Researcher: The target is the ribosome-associated translation inhibitor RaiA from the Parcubacteria group: MRTSIKTTRLILTSAISDYIDKKITDIEKFVDKEDQSAAVHVEIEKTTAHHHAGDIFRAEINLHIAGKDFRAEATKEDLYAALDEIKDEIIRELSSHKTKKQTLIKKGGRLIKSRLRGLSQE

The starting design is a 77-residue minibinder: MTLDEAFQRLYDEFGFSPERRARAQRLFDEGVRNGGYTDRDKDRDAWYMVDRYAMTGLITRAQAREALAFARRLLAQ

This is the structural model for those sequences.
């Protein structure tokens, strides 16, 4: 998957870059490996608009897969927390698409409900 | 040595106050919870954690280099 990172008012350390790549790898699990148009763009930014005691960081992700666009944004006092949140939100959006398909199959007839109940049985 | 044990030693070595240690521990626990730190690649996890501490002001950028070297030395044992 093609990736790009834009930074504003912060230094992109190799640790941050590698952490972003790790989050992108988590997202790639939801991407068809043969989708050559798949692309992700990450923006990270340091802002100081509201707090002179500490910095505030914004992370944004734009994902293009299978002809669809997904976007998430988070603003936190910790850039790593912001990166975690945008990754979780994107994955939640992608998972919602899969769950939505499963829900539609259920509405159209019997689905594999017994298998799902078996997995959630304690 | 686990990553958590190495960072406990790091807090002692760098003289973290109880408040700073508590904040550092919350960041560490959040990283573990979110799947960012798995103990499978402790060297890489330490690198992320130290950078996170430097960025949030728990340590200075100058201290980060020493902190990372310290943690990695412990983890290599």
């Amino acid at each position: 998957m093609r990736t790009s990172i834009k930074t504003t008012r912060l230094i992109l350390t190799s640790a941050i870059s590698d952490y972003i790549d790790k989050k992108i790898t988590d997202i790639e699990k939801f991407v068809d490996k043969e989708d050559q148009s798949a692309a992700v763009h990450v923006e990270i930014e340091k802002t100081t608009a509201h707090h002179h005691a500490g910095d505030i960081f914004r992370a944004e992700i734009n994902l293009h897969i299978a002809g669809k666009d997904f976007r998430a944004e988070a603003t936190k006092e910790d850039l790593y927390a912001a990166l975690d949140e945008i990754k979780d939100e994107i994955i939640r959006e992608l998972s919602s698409h899969k769950t939505k398909k499963q829900t539609l199959i259920k509405k159209g007839g019997r689905l594999i409900k017994s298998r799902l109940r078996g997995l959630s049985q304690e | 040595m686990t990553l958590d044990e190495a960072f406990q030693r790091l807090y002692d070595e760098f003289g973290f106050s109880p408040e700073r240690r508590a904040r550092a521990q919350r960041l560490f626990d959040e990283g573990v919870r979110n799947g960012g730190y798995t103990d499978r690649d402790k060297d890489r996890d330490a690198w992320y954690m130290v950078d996170r501490y430097a960025m949030t002001g728990l340590i200075t950028r100058a201290q980060a280099r020493e902190a990372l070297a310290f943690a990695r030395r412990l983890l290599a044992q």

How does it sit?

Modeller: Every structure and binding effect here comes from computation, not experiment. The binder's third helix lies across the target's helical Ala15, Asp18, Tyr19 and Tyr80, reaching loop residues Thr13 and Asp78. Its second helix and the following loop add contacts alongside.

Researcher: The first mutant has Glu30Asp and Met55Lys. Glu30, in helix two, sits near the target's like-charged Asp78; Met55, in helix three, rests against target Ile16, Phe57 and Leu79. Would these swaps be expected to raise or lower binding?

Modeller: Lower it sharply, most likely. No reliable pose emerges. Lysine probably brings an unwelcome charge to that greasy patch, though Asp30 may contribute.

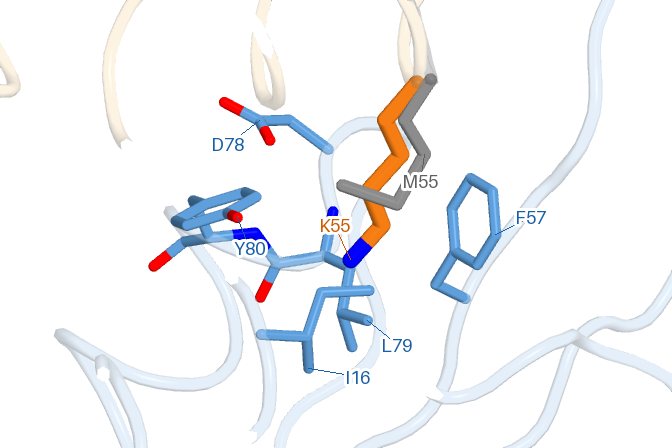
Met55Lys overlaid on the starting pose near target Ile16, Phe57 and Leu79, with the old side chain gray, the new orange and target residues blue. Only one of the repeated predictions is pictured each time, with dashes for its possible hydrogen bonds; the text follows the consensus of the predictions, so the two can differ.

Researcher: Leu27, in helix two, leans on target Asp78. Asp51, in helix three, hydrogen-bonds to target Thr13 and Tyr80. Do Leu27Asp and Asp51Glu weaken or strengthen predicted binding?

Modeller: They weaken it greatly, leaving the placement uncertain. Asp27 could repel the target's acid, and glutamate may overreach both hydrogen-bond partners.

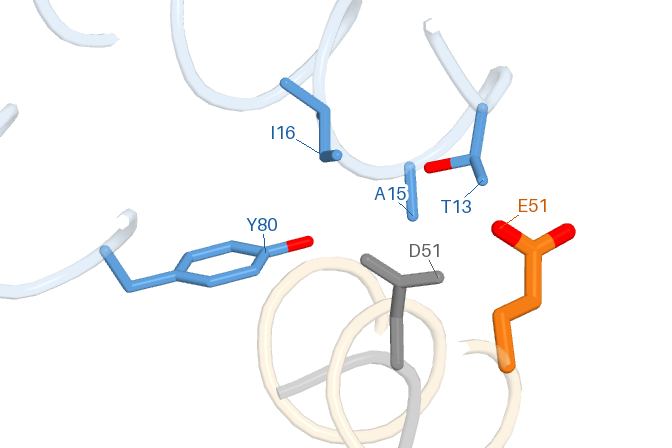
Asp51Glu overlaid on the starting pose near target Thr13 and Tyr80.

Researcher: At those same positions, is Leu27Phe with Asp51Thr a predicted upgrade or downgrade?

Modeller: A large downgrade, without a dependable pose. Threonine lacks the carboxylate that accepts those hydrogen bonds, and phenylalanine may crowd target Asp78.

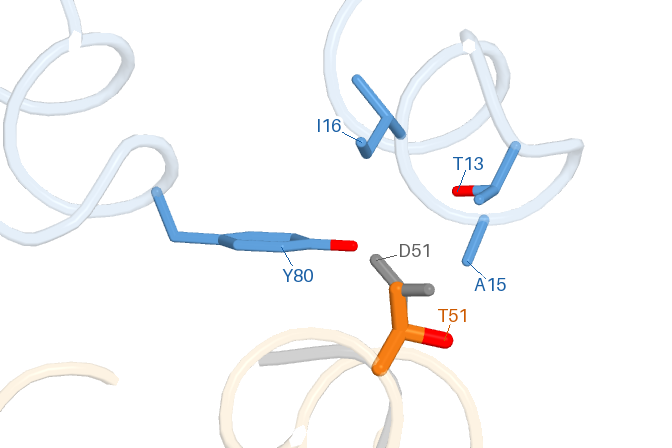
Asp51Thr overlaid on the starting pose near target Thr13 and Tyr80.

Researcher: Tyr48, in helix three, contacts target Ala15 and Tyr19 and hydrogen-bonds to target Asp18. How would you classify modelled binding for Tyr48Arg with Leu27Met?

Modeller: Greatly decreased, and the binder finds no convincing position. Arginine could pair with an acid but may not replace the ring's packing. Met27's share is unknown.

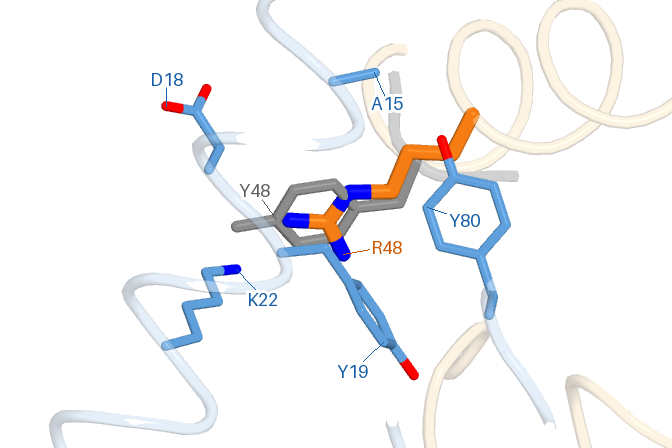
Tyr48Arg beside target Ala15, Asp18 and Tyr19.

Researcher: Should Tyr48Arg go into affinity maturation alongside Met55Trp, at the hydrophobic patch?

Modeller: No; the pair is predicted to undermine binding badly, and the pose is unresolved. Besides the lost tyrosine, rigid tryptophan may not fit where flexible methionine does.

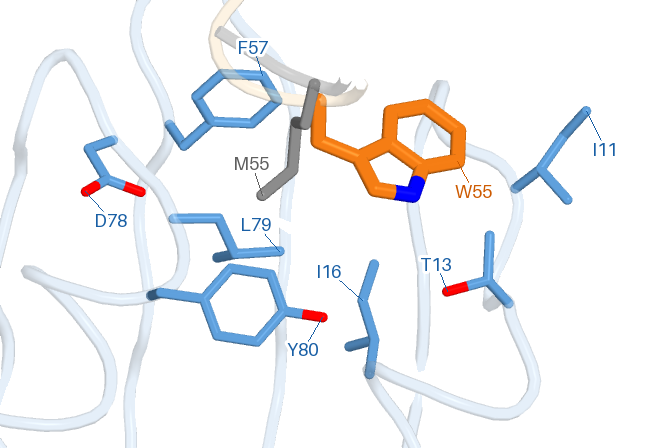
Met55Trp overlaid on the starting pose near target Ile16, Phe57 and Leu79.

Researcher: Gly31, in helix two, has no lasting target contact; Thr56, in helix three, presses on target Asp78. Are Gly31Ala and Thr56Val predicted to strengthen or weaken binding?

Modeller: Predicted to strengthen it greatly, so this mutant becomes the current lead. Ala31 stays off the target, and Val56 only grazes target Phe57 and Glu77. Binder Glu30 no longer sits near target Asp78, and binder Asn34 loses its packing against target Asp84. Alanine may steady the helix and reduced repulsion may help, but neither swap can be credited alone.

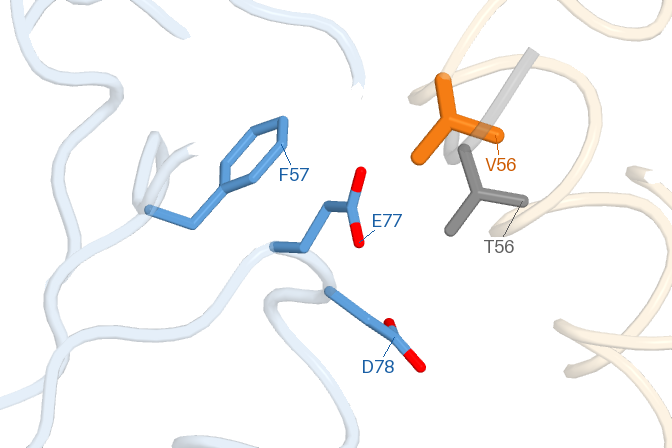
Thr56Val beside target Phe57, Glu77 and Asp78.

Researcher: Tyr48 now contacts target Asp18, Tyr19 and Tyr80, while Arg61, in helix four, brushes target Thr13. Relative to the current lead, would Tyr48Arg with Arg61Met be expected to raise or lower binding?

Modeller: Lower it steeply, most likely, with no trustworthy pose. Arg61's contact is marginal, so losing the tyrosine seems the likelier cause.

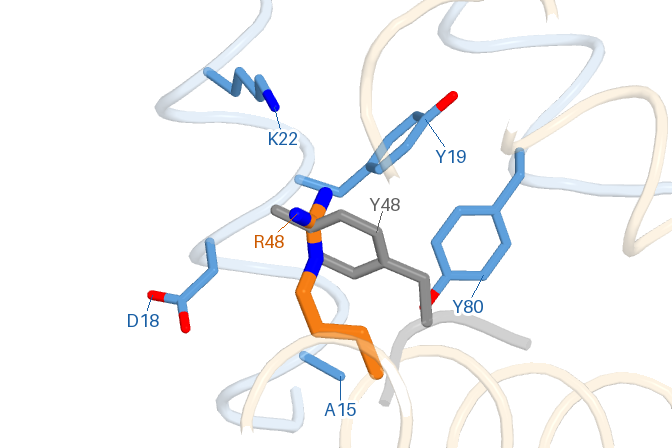
Tyr48Arg beside target Asp18, Tyr19 and Tyr80.

Researcher: Does Tyr48Arg with Val56Leu, which enlarges the side chain near target Phe57 and Glu77, weaken or strengthen modelled binding?

Modeller: It weakens it severely, and the docking is unclear. Four different partners for Arg48 give the same result, which suggests the ring matters and reveals little about Leu56.

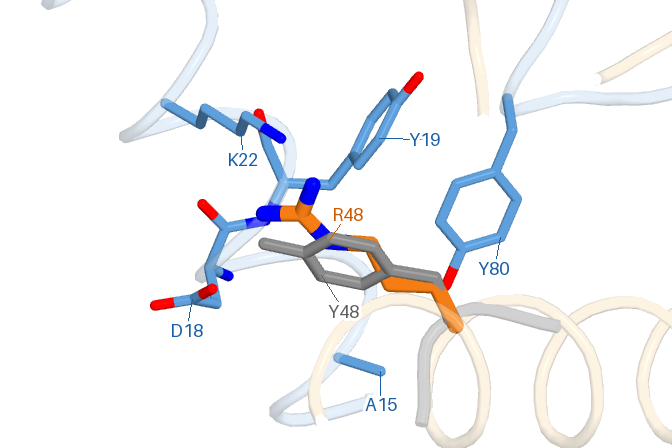
Tyr48Arg overlaid on the lead's pose near target Asp18, Tyr19 and Tyr80.

Researcher: Gly35, in the loop, skims target Tyr19 and Asp84. Trp47, in helix three, covers target Ser14, Ala15 and Asp18. Is Gly35Tyr with Trp47Glu a predicted upgrade or downgrade?

Modeller: A major downgrade, with no settled pose. Glutamate gives up a broad packing surface and may repel target Asp18; Tyr35 might also crowd the loop.

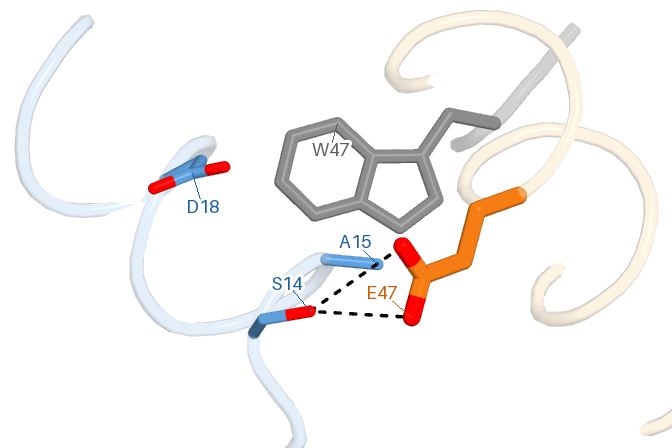
Trp47Glu beside target Ser14, Ala15 and Asp18.

Researcher: Arg44, in helix three, forms a salt bridge with target Asp18. Classify predicted binding for Arg44Val with Asp51Gln, at the hydrogen-bonding aspartate.

Modeller: Strongly decreased, and no clear arrangement appears. Valine cannot form the bridge, and glutamine, longer and neutral, may miss target Thr13 and Tyr80.

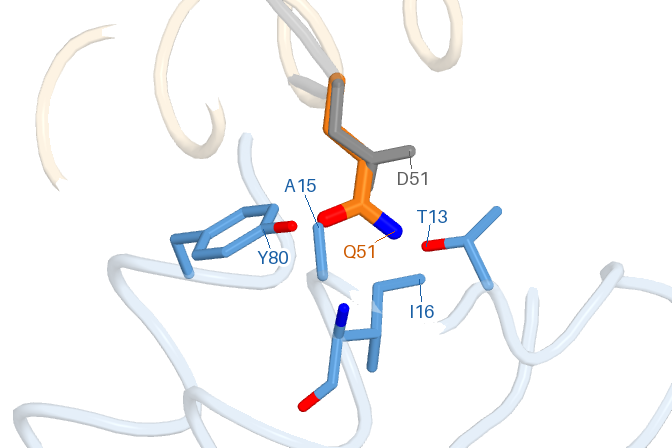
Asp51Gln overlaid on the lead's pose near target Thr13 and Tyr80.

Researcher: Gly36, in the loop, has no regular contact. Arg52, in helix three, pairs with target Asp78 and lies against target Tyr80. Should Gly36Ala and Arg52Lys go forward?

Modeller: No; predicted binding falls heavily and the pose becomes doubtful. Lysine keeps the charge but lacks arginine's flat, hydrogen-bonding tip, which may matter here. Alanine could also restrict the loop.

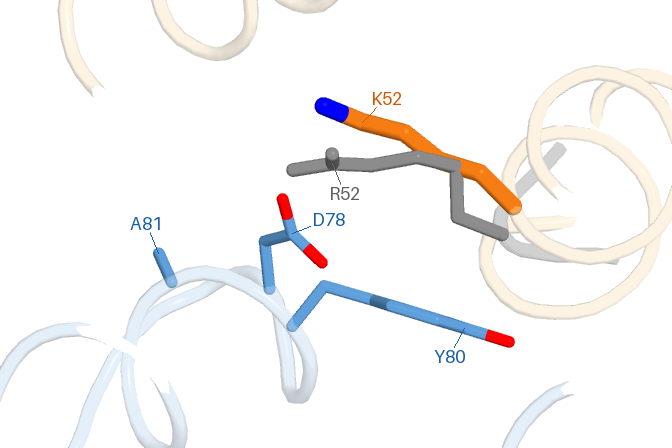
Arg52Lys overlaid on the lead's pose near target Asp78 and Tyr80.

Researcher: Back at the Arg44 salt bridge and Asp51 hydrogen bonds, are Arg44Phe and Asp51Asn predicted to strengthen or weaken binding?

Modeller: Predicted to weaken it greatly, with no firm placement. Asparagine nearly matches aspartate's shape, so charge may matter, but the lost salt bridge could equally explain it.

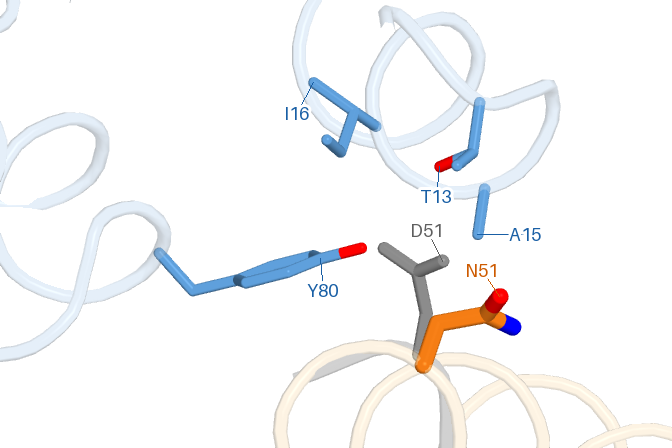
Asp51Asn overlaid on the lead's pose near target Thr13 and Tyr80.

Researcher: Tyr48 and Arg52 engage target Asp18 and Asp78, respectively. Would Tyr48Phe with Arg52Glu be expected to raise or lower binding?

Modeller: Lower it drastically, most likely; no credible pose results. Phenylalanine drops the hydrogen-bonding hydroxyl, and glutamate probably turns attraction into repulsion.

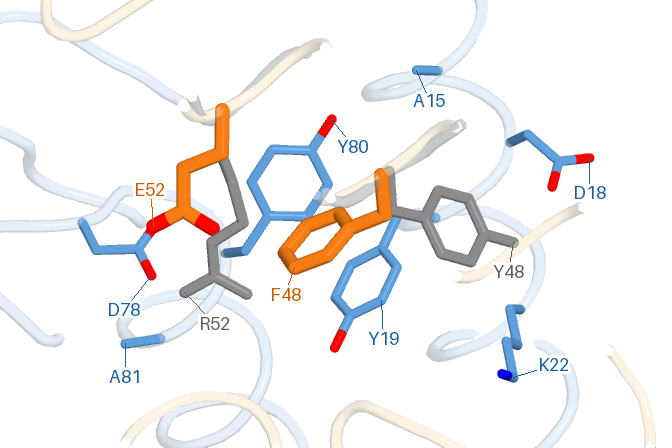
Tyr48Phe and Arg52Glu overlaid on the lead's pose near target Asp18, Asp78 and Tyr80.

Researcher: In the loop, Asn34 just reaches target Asp84 and Gly36 has no steady partner. Do Asn34Tyr and Gly36Val weaken or strengthen predicted binding?

Modeller: They weaken it. Tyr34 hydrogen-bonds to target Lys76 and contacts target Ala81; Val36 meets target Tyr19 and Tyr80; Val56 settles against target Phe57. But Tyr48 loses packing with target Asp18, as does Asp51 with target Tyr80, and Arg44 nears the target's positive Lys22. The bulkier loop may gain contacts at the central helix's expense.

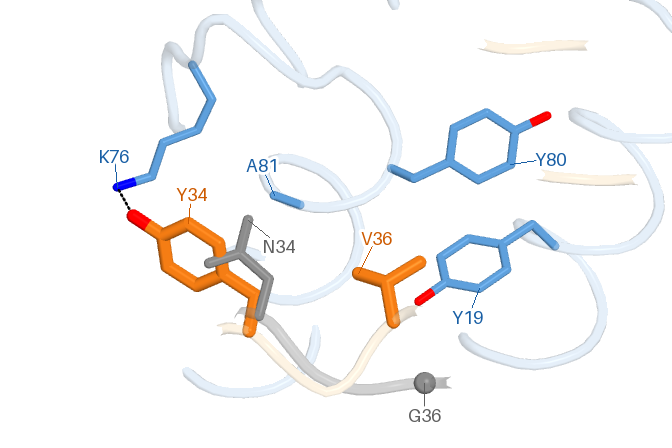
Asn34Tyr and Gly36Val near target Tyr19, Lys76, Tyr80 and Ala81, with the old binder overlaid on the new pose.

Researcher: Leu27 still leans on target Asp78, and Asn34 brushes target Asp84. Is Leu27Pro with Asn34Arg a predicted upgrade or downgrade?

Modeller: A steep downgrade, with the pose undetermined. Proline probably disrupts helix two, masking whatever arginine might offer the nearby acids.

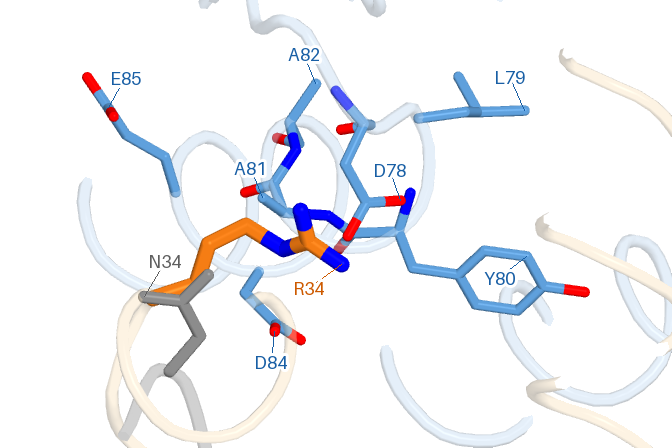
Asn34Arg overlaid on the lead's pose near target Asp78, Asp84 and Glu85.

Researcher: Gly35 skims target Tyr19 and Asp84; Asp45, in helix three, has no lasting contact. Classify modelled binding for Gly35Ser with Asp45Glu.

Modeller: Increased, making this mutant the current lead. Ser35 grazes target Tyr19, Glu45 stays off the target, and Arg44 now packs against target Lys22 despite their like charges. Glutamate generally suits helices better than aspartate, but the contacts offer no clear explanation.

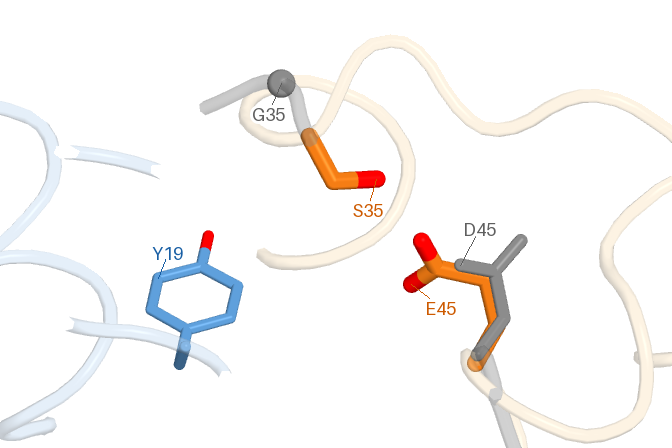
Gly35Ser and Asp45Glu, with target Tyr19.

Researcher: Tyr11, in helix one, makes no steady target contact, and Asn34 lightly touches target Ala81 and Asp84. Should Tyr11Trp and Asn34Gly go into affinity maturation?

Modeller: No; together they reduce predicted binding. Trp11 stays off the target, Gly34 brushes target Asp84, and Arg44 loses its packing with target Lys22. Tryptophan might disturb the binder's fold, though the contacts explain little.

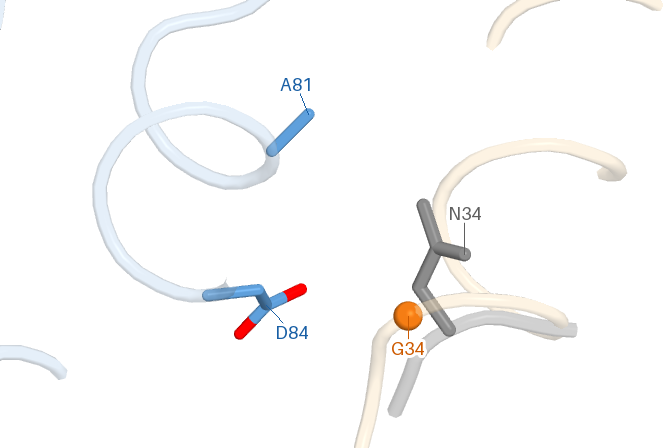
Asn34Gly beside target Ala81 and Asp84.

Researcher: Is Asn34Gly with Thr38Ser, at a loop position without steady target contact, predicted to strengthen or weaken binding?

Modeller: Predicted to strengthen it, and this mutant is now the current lead. Gly34 again brushes target Asp84 and Ser38 stays clear, but Ser35 gains a hydrogen bond to target Asp88, and Gly36's backbone gains one to target Asp84. The loop may settle better against these acids. Since Gly34 appears in both a loss and a gain, the credit stays with the pair.

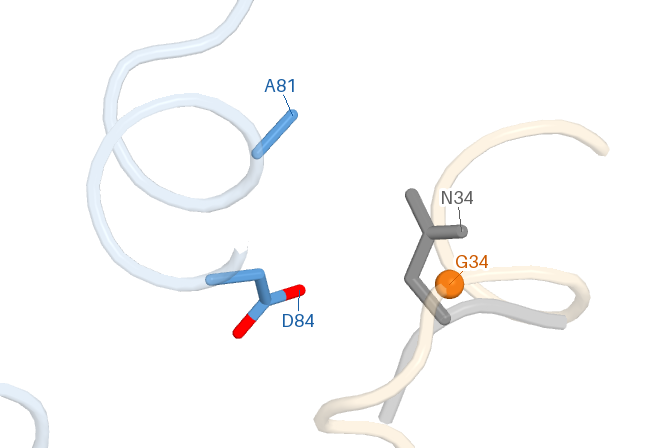
Asn34Gly next to target Ala81 and Asp84.

Researcher: Arg44 bridges to target Asp18 near target Lys22, and Arg52 to target Asp78. Would Arg44Gln with Arg52Trp be expected to raise or lower binding?

Modeller: Lower it greatly, most likely, leaving no reliable pose. Neither replacement is charged, so losing both salt bridges is the probable cause.

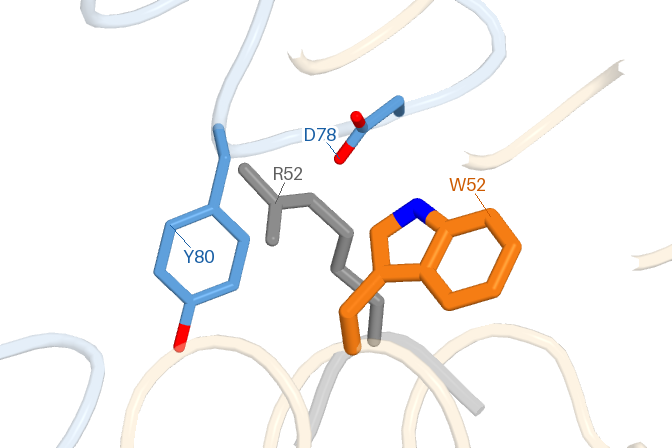
Arg52Trp overlaid on the lead's pose near target Asp78 and Tyr80.

Researcher: Which design comes out best?

Modeller: The current lead, carrying Gly31Ala, Asn34Gly, Gly35Ser, Thr38Ser, Asp45Glu and Thr56Val. It has a confidently modelled interface and far better predicted binding than the start: MTLDEAFQRLYDEFGFSPERRARAQRLFDEAVRGSGYSDRDKDREAWYMVDRYAMVGLITRAQAREALAFARRLLAQ

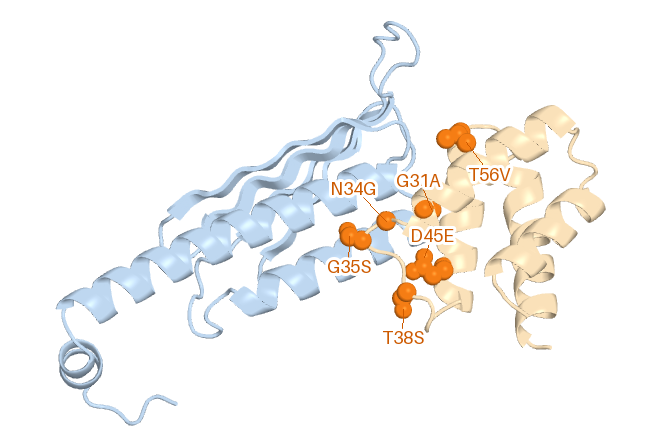
The final complex, with the target pale blue, the binder pale orange and changed side chains as orange spheres.

Researcher: What does this target want from a binder?

Modeller: The predictions favor keeping the face of helix three. That means arginines at 44 and 52 for target Asp18 and Asp78, Trp47's broad ring over target Ser14 and Ala15, and Tyr48's ring and hydroxyl for target Tyr19, Tyr80 and Asp18. Position 51 favors a short carboxylate for target Thr13 and Tyr80, and 55 a flexible hydrophobic chain for target Ile16, Phe57 and Leu79.

Around that face, they favor Leu27, Ala31 with Val56, and small loop residues, with Ser35 and Gly36's backbone hydrogen-bonding to target Asp88 and Asp84. They argue against new acids facing the target's acids, charge in the hydrophobic patch, proline in helix two and bulk in the loop. Every mutant pairs two swaps, so each single-position preference remains an inference.